Mutating a nanobody against ribosome-binding factor A

The target was ribosome-binding factor A from Gammaproteobacteria: MNKIEDLLHKEIANIFVTRIDNQDIKNNVTITDIKVSKDIRSAIVYFTTLQNNYKKIELSINALKSTIKFYLSKNVHLKRIPDLKFIHDDTVLKGQRINKLLDSLK

The starting nanobody, numbered sequentially like the target: QVQLVESGGGLVRPGGSLRLSCAASGSISSMILVGWYRQAPGKQRELVARIGRYGNTDYADSVKGRFTISRDNAKNAVYLQMNSLKPEDTAVYYCNARPRRYGGEEYWGQGTQVTVSS

This is the structural model for those sequences.
Amino acid sequence: MNKIEDLLHKEIANIFVTRIDNQDIKNNVTITDIKVSKDIRSAIVYFTTLQNNYKKIELSINALKSTIKFYLSKNVHLKRIPDLKFIHDDTVLKGQRINKLLDSLK
Amino acid sequence: QVQLVESGGGLVRPGGSLRLSCAASGSISSMILVGWYRQAPGKQRELVARIGRYGNTDYADSVKGRFTISRDNAKNAVYLQMNSLKPEDTAVYYCNARPRRYGGEEYWGQGTQVTVSS
């Protein structure tokens, strides 16, 4: 499972650099993690951005998920290419800030 | 456990350049995200630049076009080339590495001082 996740991470990052024409996405998005289901039917792709409008960026990336899956199928030789869902990765940074604030109020 | 050591900081006049280096005691190639943060006196630590395992880069708007991050996995190092330095770039610069996204420990360096003043 980790080998498939590493492969998909590498190839999706490459697709963002080589195939995505939208400069706001291409130059402002970093893929941080990929979680693939046990049956390899679905994958959650976590990304981060410095842009304040991360919800708009998330929507834009997910509108491209079928295009990204197509290029992925051309670049990798897996039995199955999972369906992709892109989710903004704010859990570590936001969670750390929020947890620190909550701890200080206790 | 990975230790990070920054170097290359110093005093430079406005418009000058500095190259920061971050040497890691362990393998940096497995790090998902490595980057540079900075903290000016009385301010919160802020992200300056970061680079993913496979080369994607992000920059704070205030440094775009002036700063360049790179990583050299063979040398176990991360670099920040800082050009066209301004007084507002004055801060302690910290190297950061993240080996896992949701369960792993972040590693921080001790920091290197960058001062931009005439």

All structures here were modeled, so every effect on binding should be read as a prediction, not a measurement.

1. Changing Arg50 to Gln in the nanobody's CDR2 was predicted to improve binding. The starting design could not be placed reliably on the target, whereas Gln50 lay in light contact with target Thr30, Thr48, Leu50 and Val92. These residues are all uncharged, so a shorter, neutral side chain may have been easier to accommodate than arginine. This mutant became the template.

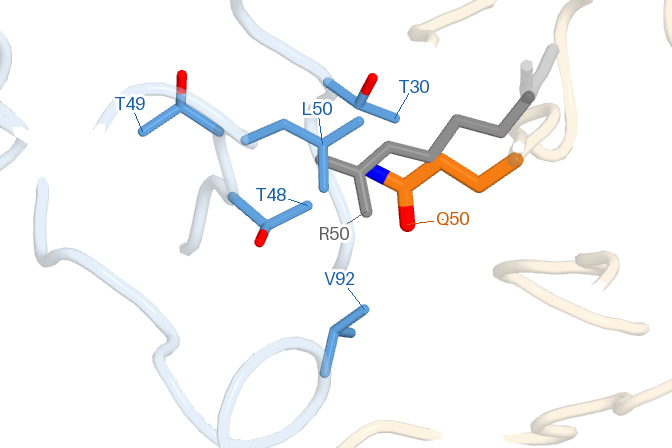
Arg50 to Gln beside target Thr30, Thr48 and Leu50, with the old side chain in gray, the new one in orange and the target's residues in blue. Here and below, any dashes link polar atoms that lie close in one sampled model; the discussion ignores those that don't recur across predictions.

2. Tyr102 to Asn, in CDR3, left predicted binding about the same. The tyrosine had only grazed target Tyr46, and the asparagine found no lasting partner, while nanobody Ile32 picked up a contact with target His9. The aromatic ring apparently contributed little, and the template kept Tyr102.

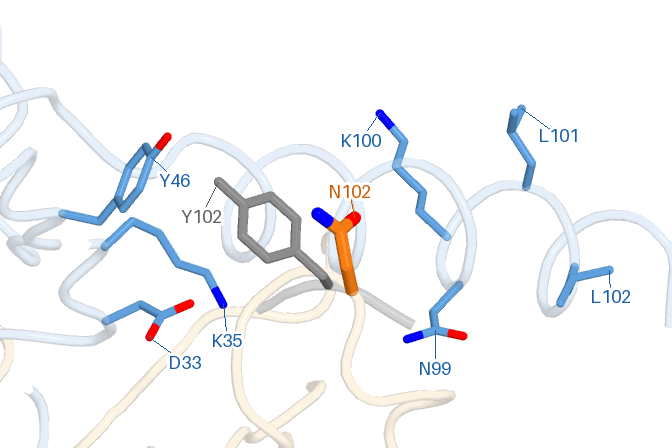
Tyr102 to Asn, with target Asp33, Lys35 and Tyr46 among the residues drawn.

3. In CDR1, Leu33 to Phe was predicted to impair binding. Leucine had rested against Thr32 on a target strand, but with phenylalanine the model no longer settled on a convincing complex. A broad, rigid ring may have fitted poorly where the smaller aliphatic side chain had sat. Leu33 stayed.

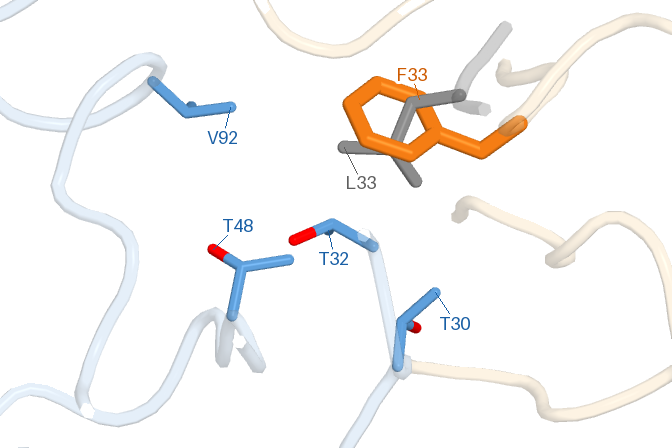
Leu33 to Phe near target Thr30, Thr32 and Thr48.

4. Replacing Tyr54 with His in CDR2 was predicted to impair binding severely. Tyrosine had lain against His9 and Lys10 on a target helix, and the mutant had no dependable binding orientation. Histidine is also aromatic, but its smaller, more polar ring probably offered too little surface to the target's histidine and the hydrocarbon stretch of its lysine. The mutation was dropped.

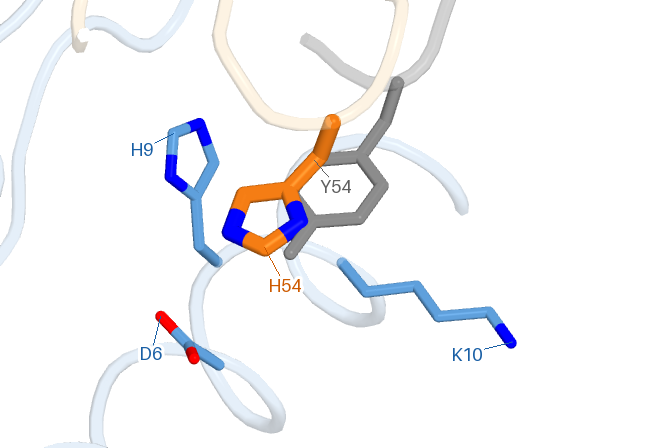
Tyr54 to His next to target Asp6, His9 and Lys10.

5. Tyr54 to Arg, at the same CDR2 position, was also expected to impair binding greatly. The packing against target His9 and Lys10 gave way to an uncertain placement of the whole nanobody. Arginine has a flat end group, but it is flexible and would bring a positive charge close to the lysine, which may have made it a poor substitute. The template retained its tyrosine.

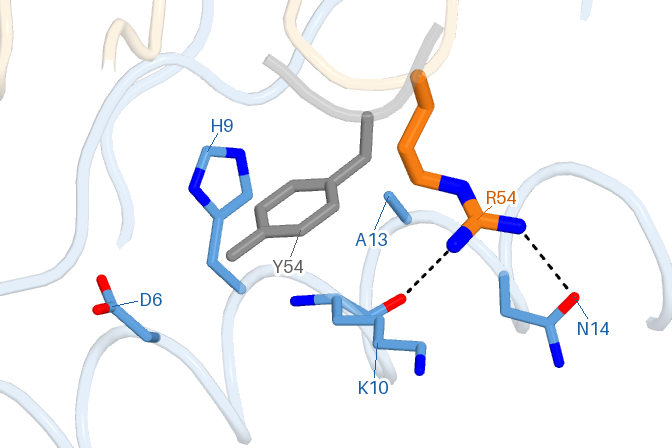
Tyr54 to Arg alongside target Asp6, His9, Lys10, Ala13 and Asn14.

6. With Tyr54 to Asp, the prediction was again for heavily impaired binding, and the mutant was set aside. Aspartate could in principle pair with target Lys10, yet no reliable complex emerged to replace the tyrosine's contacts. Since both charges and a smaller ring had fared badly, the likeliest reading was that this patch of helix favored a large aromatic surface.

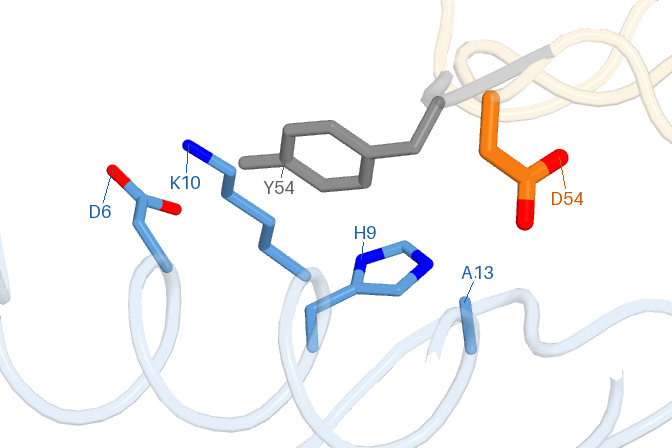
Tyr54 to Asp with target Asp6, His9, Lys10 and Ala13.

7. Ile32 to Ser, in CDR1, made no appreciable difference to predicted binding. Serine kept the isoleucine's contact with target Thr32 and added a hydrogen bond to that residue's backbone. Nanobody Leu33 also reached target Thr48, Tyr54 reached Ala13, and Arg100 formed a salt bridge with Glu5, while nanobody Arg101 lost touch with target Asp89. The additions brought no net benefit, perhaps being offset by the lost contact and reduced hydrophobic surface. Ile32 remained.

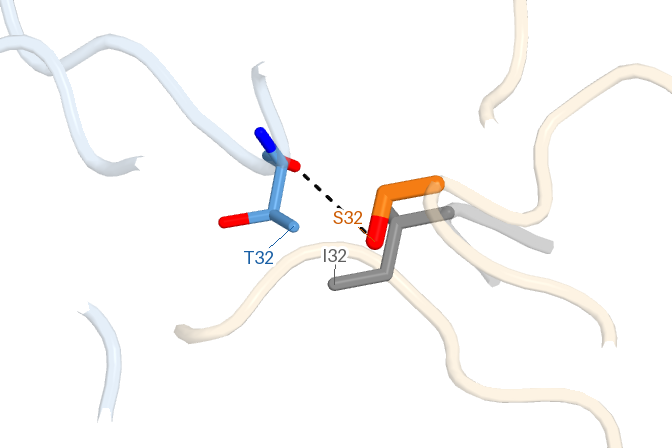
Ile32 to Ser beside target Thr32.

8. Mutating Asn56 to Ser in CDR2 was predicted to improve binding greatly. Asparagine had only brushed target Ala13, Val17 and Thr30, whereas serine nestled against Ala13 and hydrogen-bonded to the backbone of Ile31. Nanobody Thr57 gained a backbone-to-backbone hydrogen bond with target Val29, Asp58 met Val29 too, and Leu33 met Thr48, although Arg101 gave up its packing on target Asp33. The small hydroxyl side chain seems to have fitted between helix and strand, letting CDR2 settle along the target's backbone. This mutant became the new template.

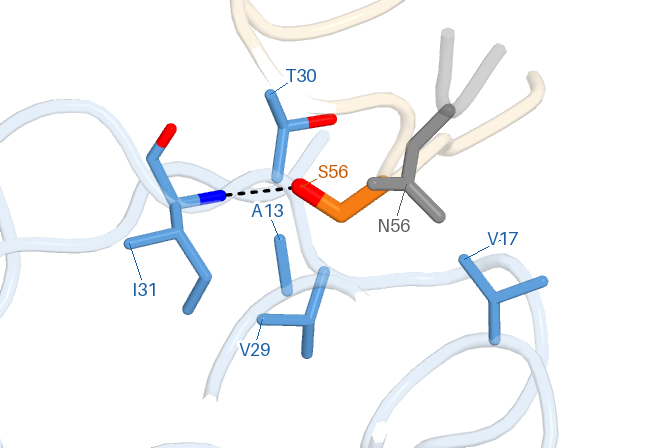
Asn56 to Ser among target Ala13, Val17, Val29, Thr30 and Ile31.

9. Gly55 to Thr, one position earlier in CDR2, was predicted to impair binding sharply. Glycine had barely reached target Val17, and threonine made hydrogen bonds to the helix backbone at Ala13 and Asn14. Nanobody Arg101 regained target Asp33, but Asp58 lost its packing on Val29 and its backbone-mediated hydrogen bonds with Thr30. A branched side chain in place of flexible glycine probably shifted the loop, trading away more valuable contacts than it made. Gly55 was kept.

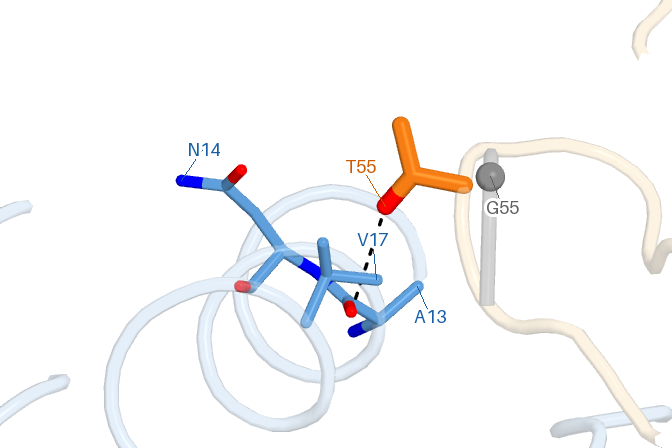
Gly55 to Thr near target Ala13, Asn14 and Val17.

10. A large impairment of binding was predicted for Tyr59 to Trp, at the end of CDR2. Tryptophan still leaned on Asn27 in a target loop, but the backbone-to-backbone hydrogen bond that Tyr59 had made with it disappeared. Nanobody Thr57 also lost its hydrogen bond to Asn27, while Ser56 gained a contact with target Thr30. The bulkier ring may have pushed the main chains out of alignment, and the template was left unchanged.

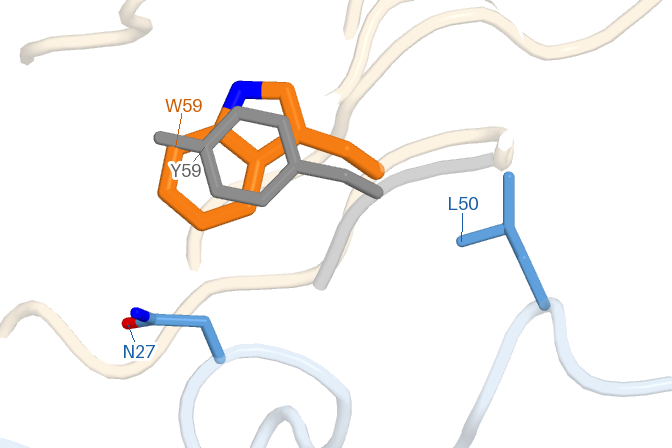
Tyr59 to Trp with target Asn27 and Leu50.

11. Thr57 to Ala, in CDR2, was predicted to improve binding. Threonine had hydrogen-bonded to target Asn27 and paired its backbone with that of Val29, whereas alanine only skimmed the stretch from Asn27 to Thr30. Nanobody Asp58 also lost a hydrogen bond to the backbone of target Thr30, and framework Gln44 lost contact with target Lys100. These losses did not explain the gain, though a smaller side chain might have eased crowding. Ala57 joined Gln50 and Ser56 in the template.

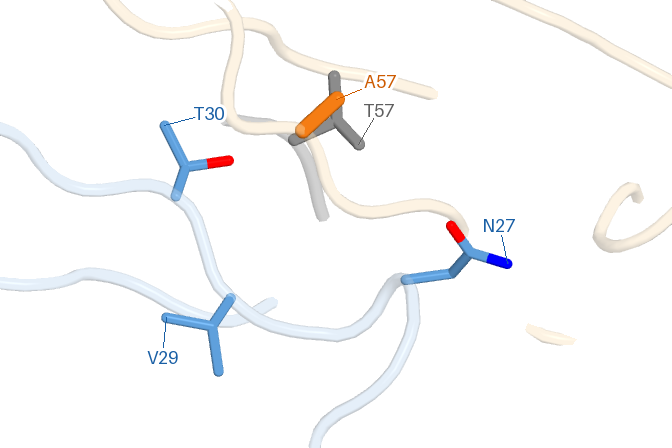
Thr57 to Ala beside target Asn27, Val29 and Thr30.

12. For Ser56 to Ile, in CDR2, the models pointed to greatly impaired binding. Isoleucine packed more widely, against target Ala13, Phe16, Thr30 and Ile31, and its backbone bonded to Thr30, but it could not reproduce serine's hydrogen bond to the Ile31 backbone. Nanobody Arg53 and Arg101 gained salt bridges with target Asp6 and Asp89 respectively, and Tyr102 reached Thr91. Meanwhile nanobody Asp58 lost its hydrogen bonds to target Thr30, and Leu33 left Thr48. As with asparagine, the side chain was probably too large for CDR2 to seat well, so Ser56 stayed.

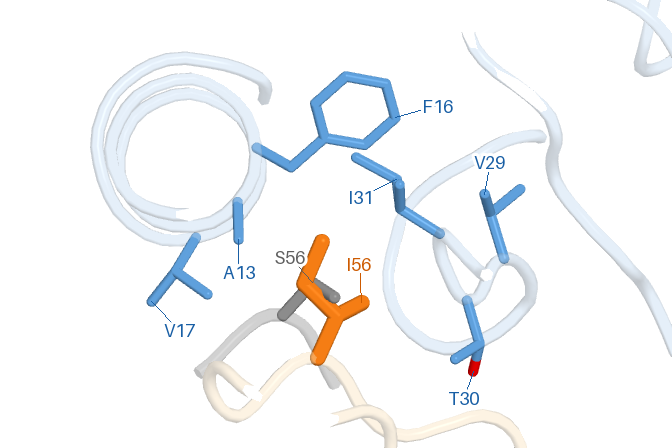
Ser56 to Ile surrounded by target Ala13, Phe16, Val17, Val29, Thr30 and Ile31.

13. Swapping Asp58 for Asn in CDR2 was predicted to impair binding. Both residues packed against target Asn28, Val29, Thr49 and Leu50, and both hydrogen-bonded to Thr30 and the Leu50 backbone. The mutant even added a bond from the backbone of nanobody Ser56 to target Thr30 and a contact from Tyr102 to Thr91. The contacts therefore left the decline unexplained, although a charged carboxylate may accept hydrogen bonds more strongly than a neutral amide. Asp58 was retained.

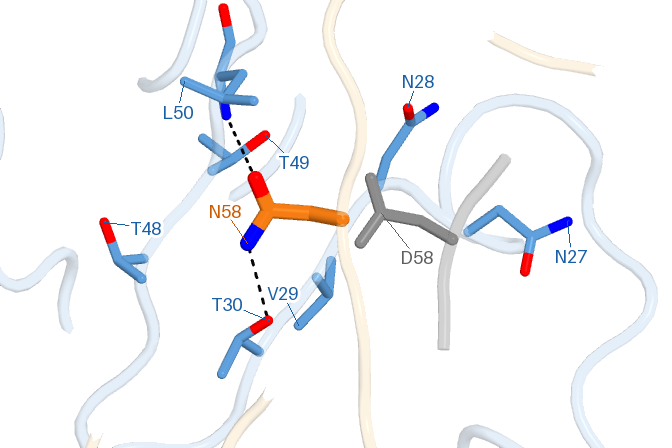
Asp58 to Asn with target Asn27 to Thr30 and Thr48 to Leu50.

14. Asp58 to Leu was expected to impair binding severely. Leucine extended the packing to target Thr30 and Thr48 and kept the main-chain bond to Thr30, but the side-chain hydrogen bonds to Thr30 and the Leu50 backbone vanished. Nanobody Leu33 lost target Thr48, while Arg101 gained a salt bridge with Asp89. Extra hydrophobic contact apparently could not make up for leaving the target's polar groups without their partner, and the mutation was discarded.

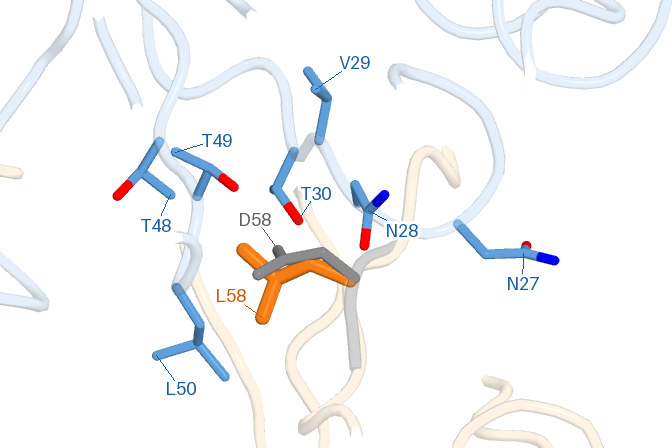
Asp58 to Leu near target Asn28, Val29, Thr30 and Thr48 to Leu50, with the old nanobody laid onto the new pose.

15. Asp58 to Gln likewise gave a prediction of strongly impaired binding. Glutamine hydrogen-bonded to target Thr30 and the backbones of Thr48 and Leu50, but the main-chain bond to Thr30 and the packing on Thr49 were gone. Nanobody Ser56 left target Ala13 and Ile31 to bond with Val29 and Thr30, and Tyr59 lost its backbone pairing with Asn27. The longer side chain seems to have reached its partners only by displacing the rest of CDR2. The template kept aspartate.

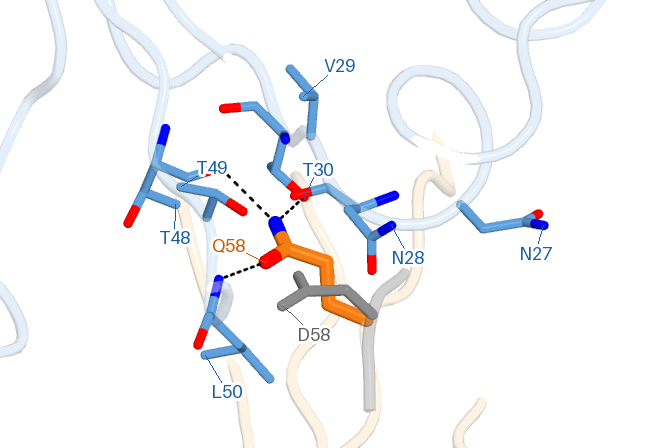
Asp58 to Gln near target Asn27 to Thr30 and Thr48 to Leu50, with the old nanobody superimposed on the new pose.

16. Gln50 to Trp, at the start of CDR2, was predicted to impair binding greatly. Glutamine had made only glancing contact with target Thr30, Thr48, Thr49 and Leu50, yet with tryptophan no trustworthy complex formed. Together with the original arginine, this suggested that space here was limited and that light contact did not mean room for a large side chain. Gln50 stayed.

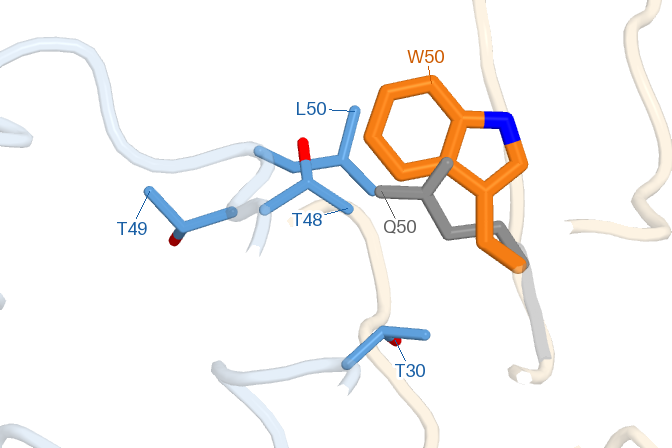
Gln50 to Trp by target Thr30, Thr48, Thr49 and Leu50, with the mutant laid onto the template's pose.

The best design overall came from mutant 11 and carried Arg50 to Gln, Asn56 to Ser and Thr57 to Ala. It had a confidently modeled interface and was predicted to bind far better than the starting nanobody.

Its sequence was: QVQLVESGGGLVRPGGSLRLSCAASGSISSMILVGWYRQAPGKQRELVAQIGRYGSADYADSVKGRFTISRDNAKNAVYLQMNSLKPEDTAVYYCNARPRRYGGEEYWGQGTQVTVSS

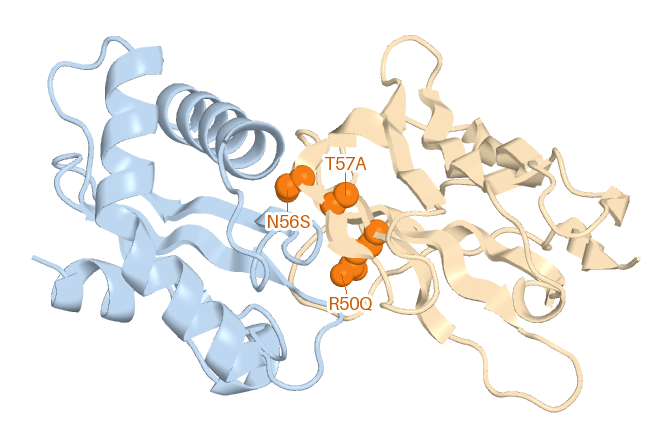
The whole final complex, with the target in pale blue, the nanobody in pale orange and the side chains that differ from the start as orange spheres.

For this target, the predictions favored an interface carried mainly by CDR2. They favored a large aromatic residue, tyrosine, at nanobody position 54 against target His9 and Lys10, followed by glycine at 55. Position 56 did best with a small hydroxyl side chain that could reach the target's Ile31 backbone, and 57 with alanine. At 58, a short, acidic aspartate bonded to target Thr30 and the Leu50 backbone, while tyrosine at 59 allowed backbone pairing with target Asn27. Position 50 suited a neutral, medium-sized glutamine.

Around that core, nanobody Leu33 packed against target Thr30 and Thr48, and Arg101 formed a salt bridge with Asp33 while resting on Tyr46 and Asp89. The nanobody's framework contributed too, with Leu47 against target Leu50, Asp61 bonded to Gln51, and Lys64 engaging Asn27 and Asn28. Only Leu33 among these was tested by mutation.

The predictions argued against added bulk at nanobody positions 33, 50, 55, 56 and 59, against a charge or a smaller ring at 54, and against neutral replacements at 58, especially longer or hydrophobic ones. The substitutions tried at 32 and 102 mattered little. Above all, new contacts did not pay in these models when they came at the expense of CDR2's fit along the target from Asn27 to Ile31.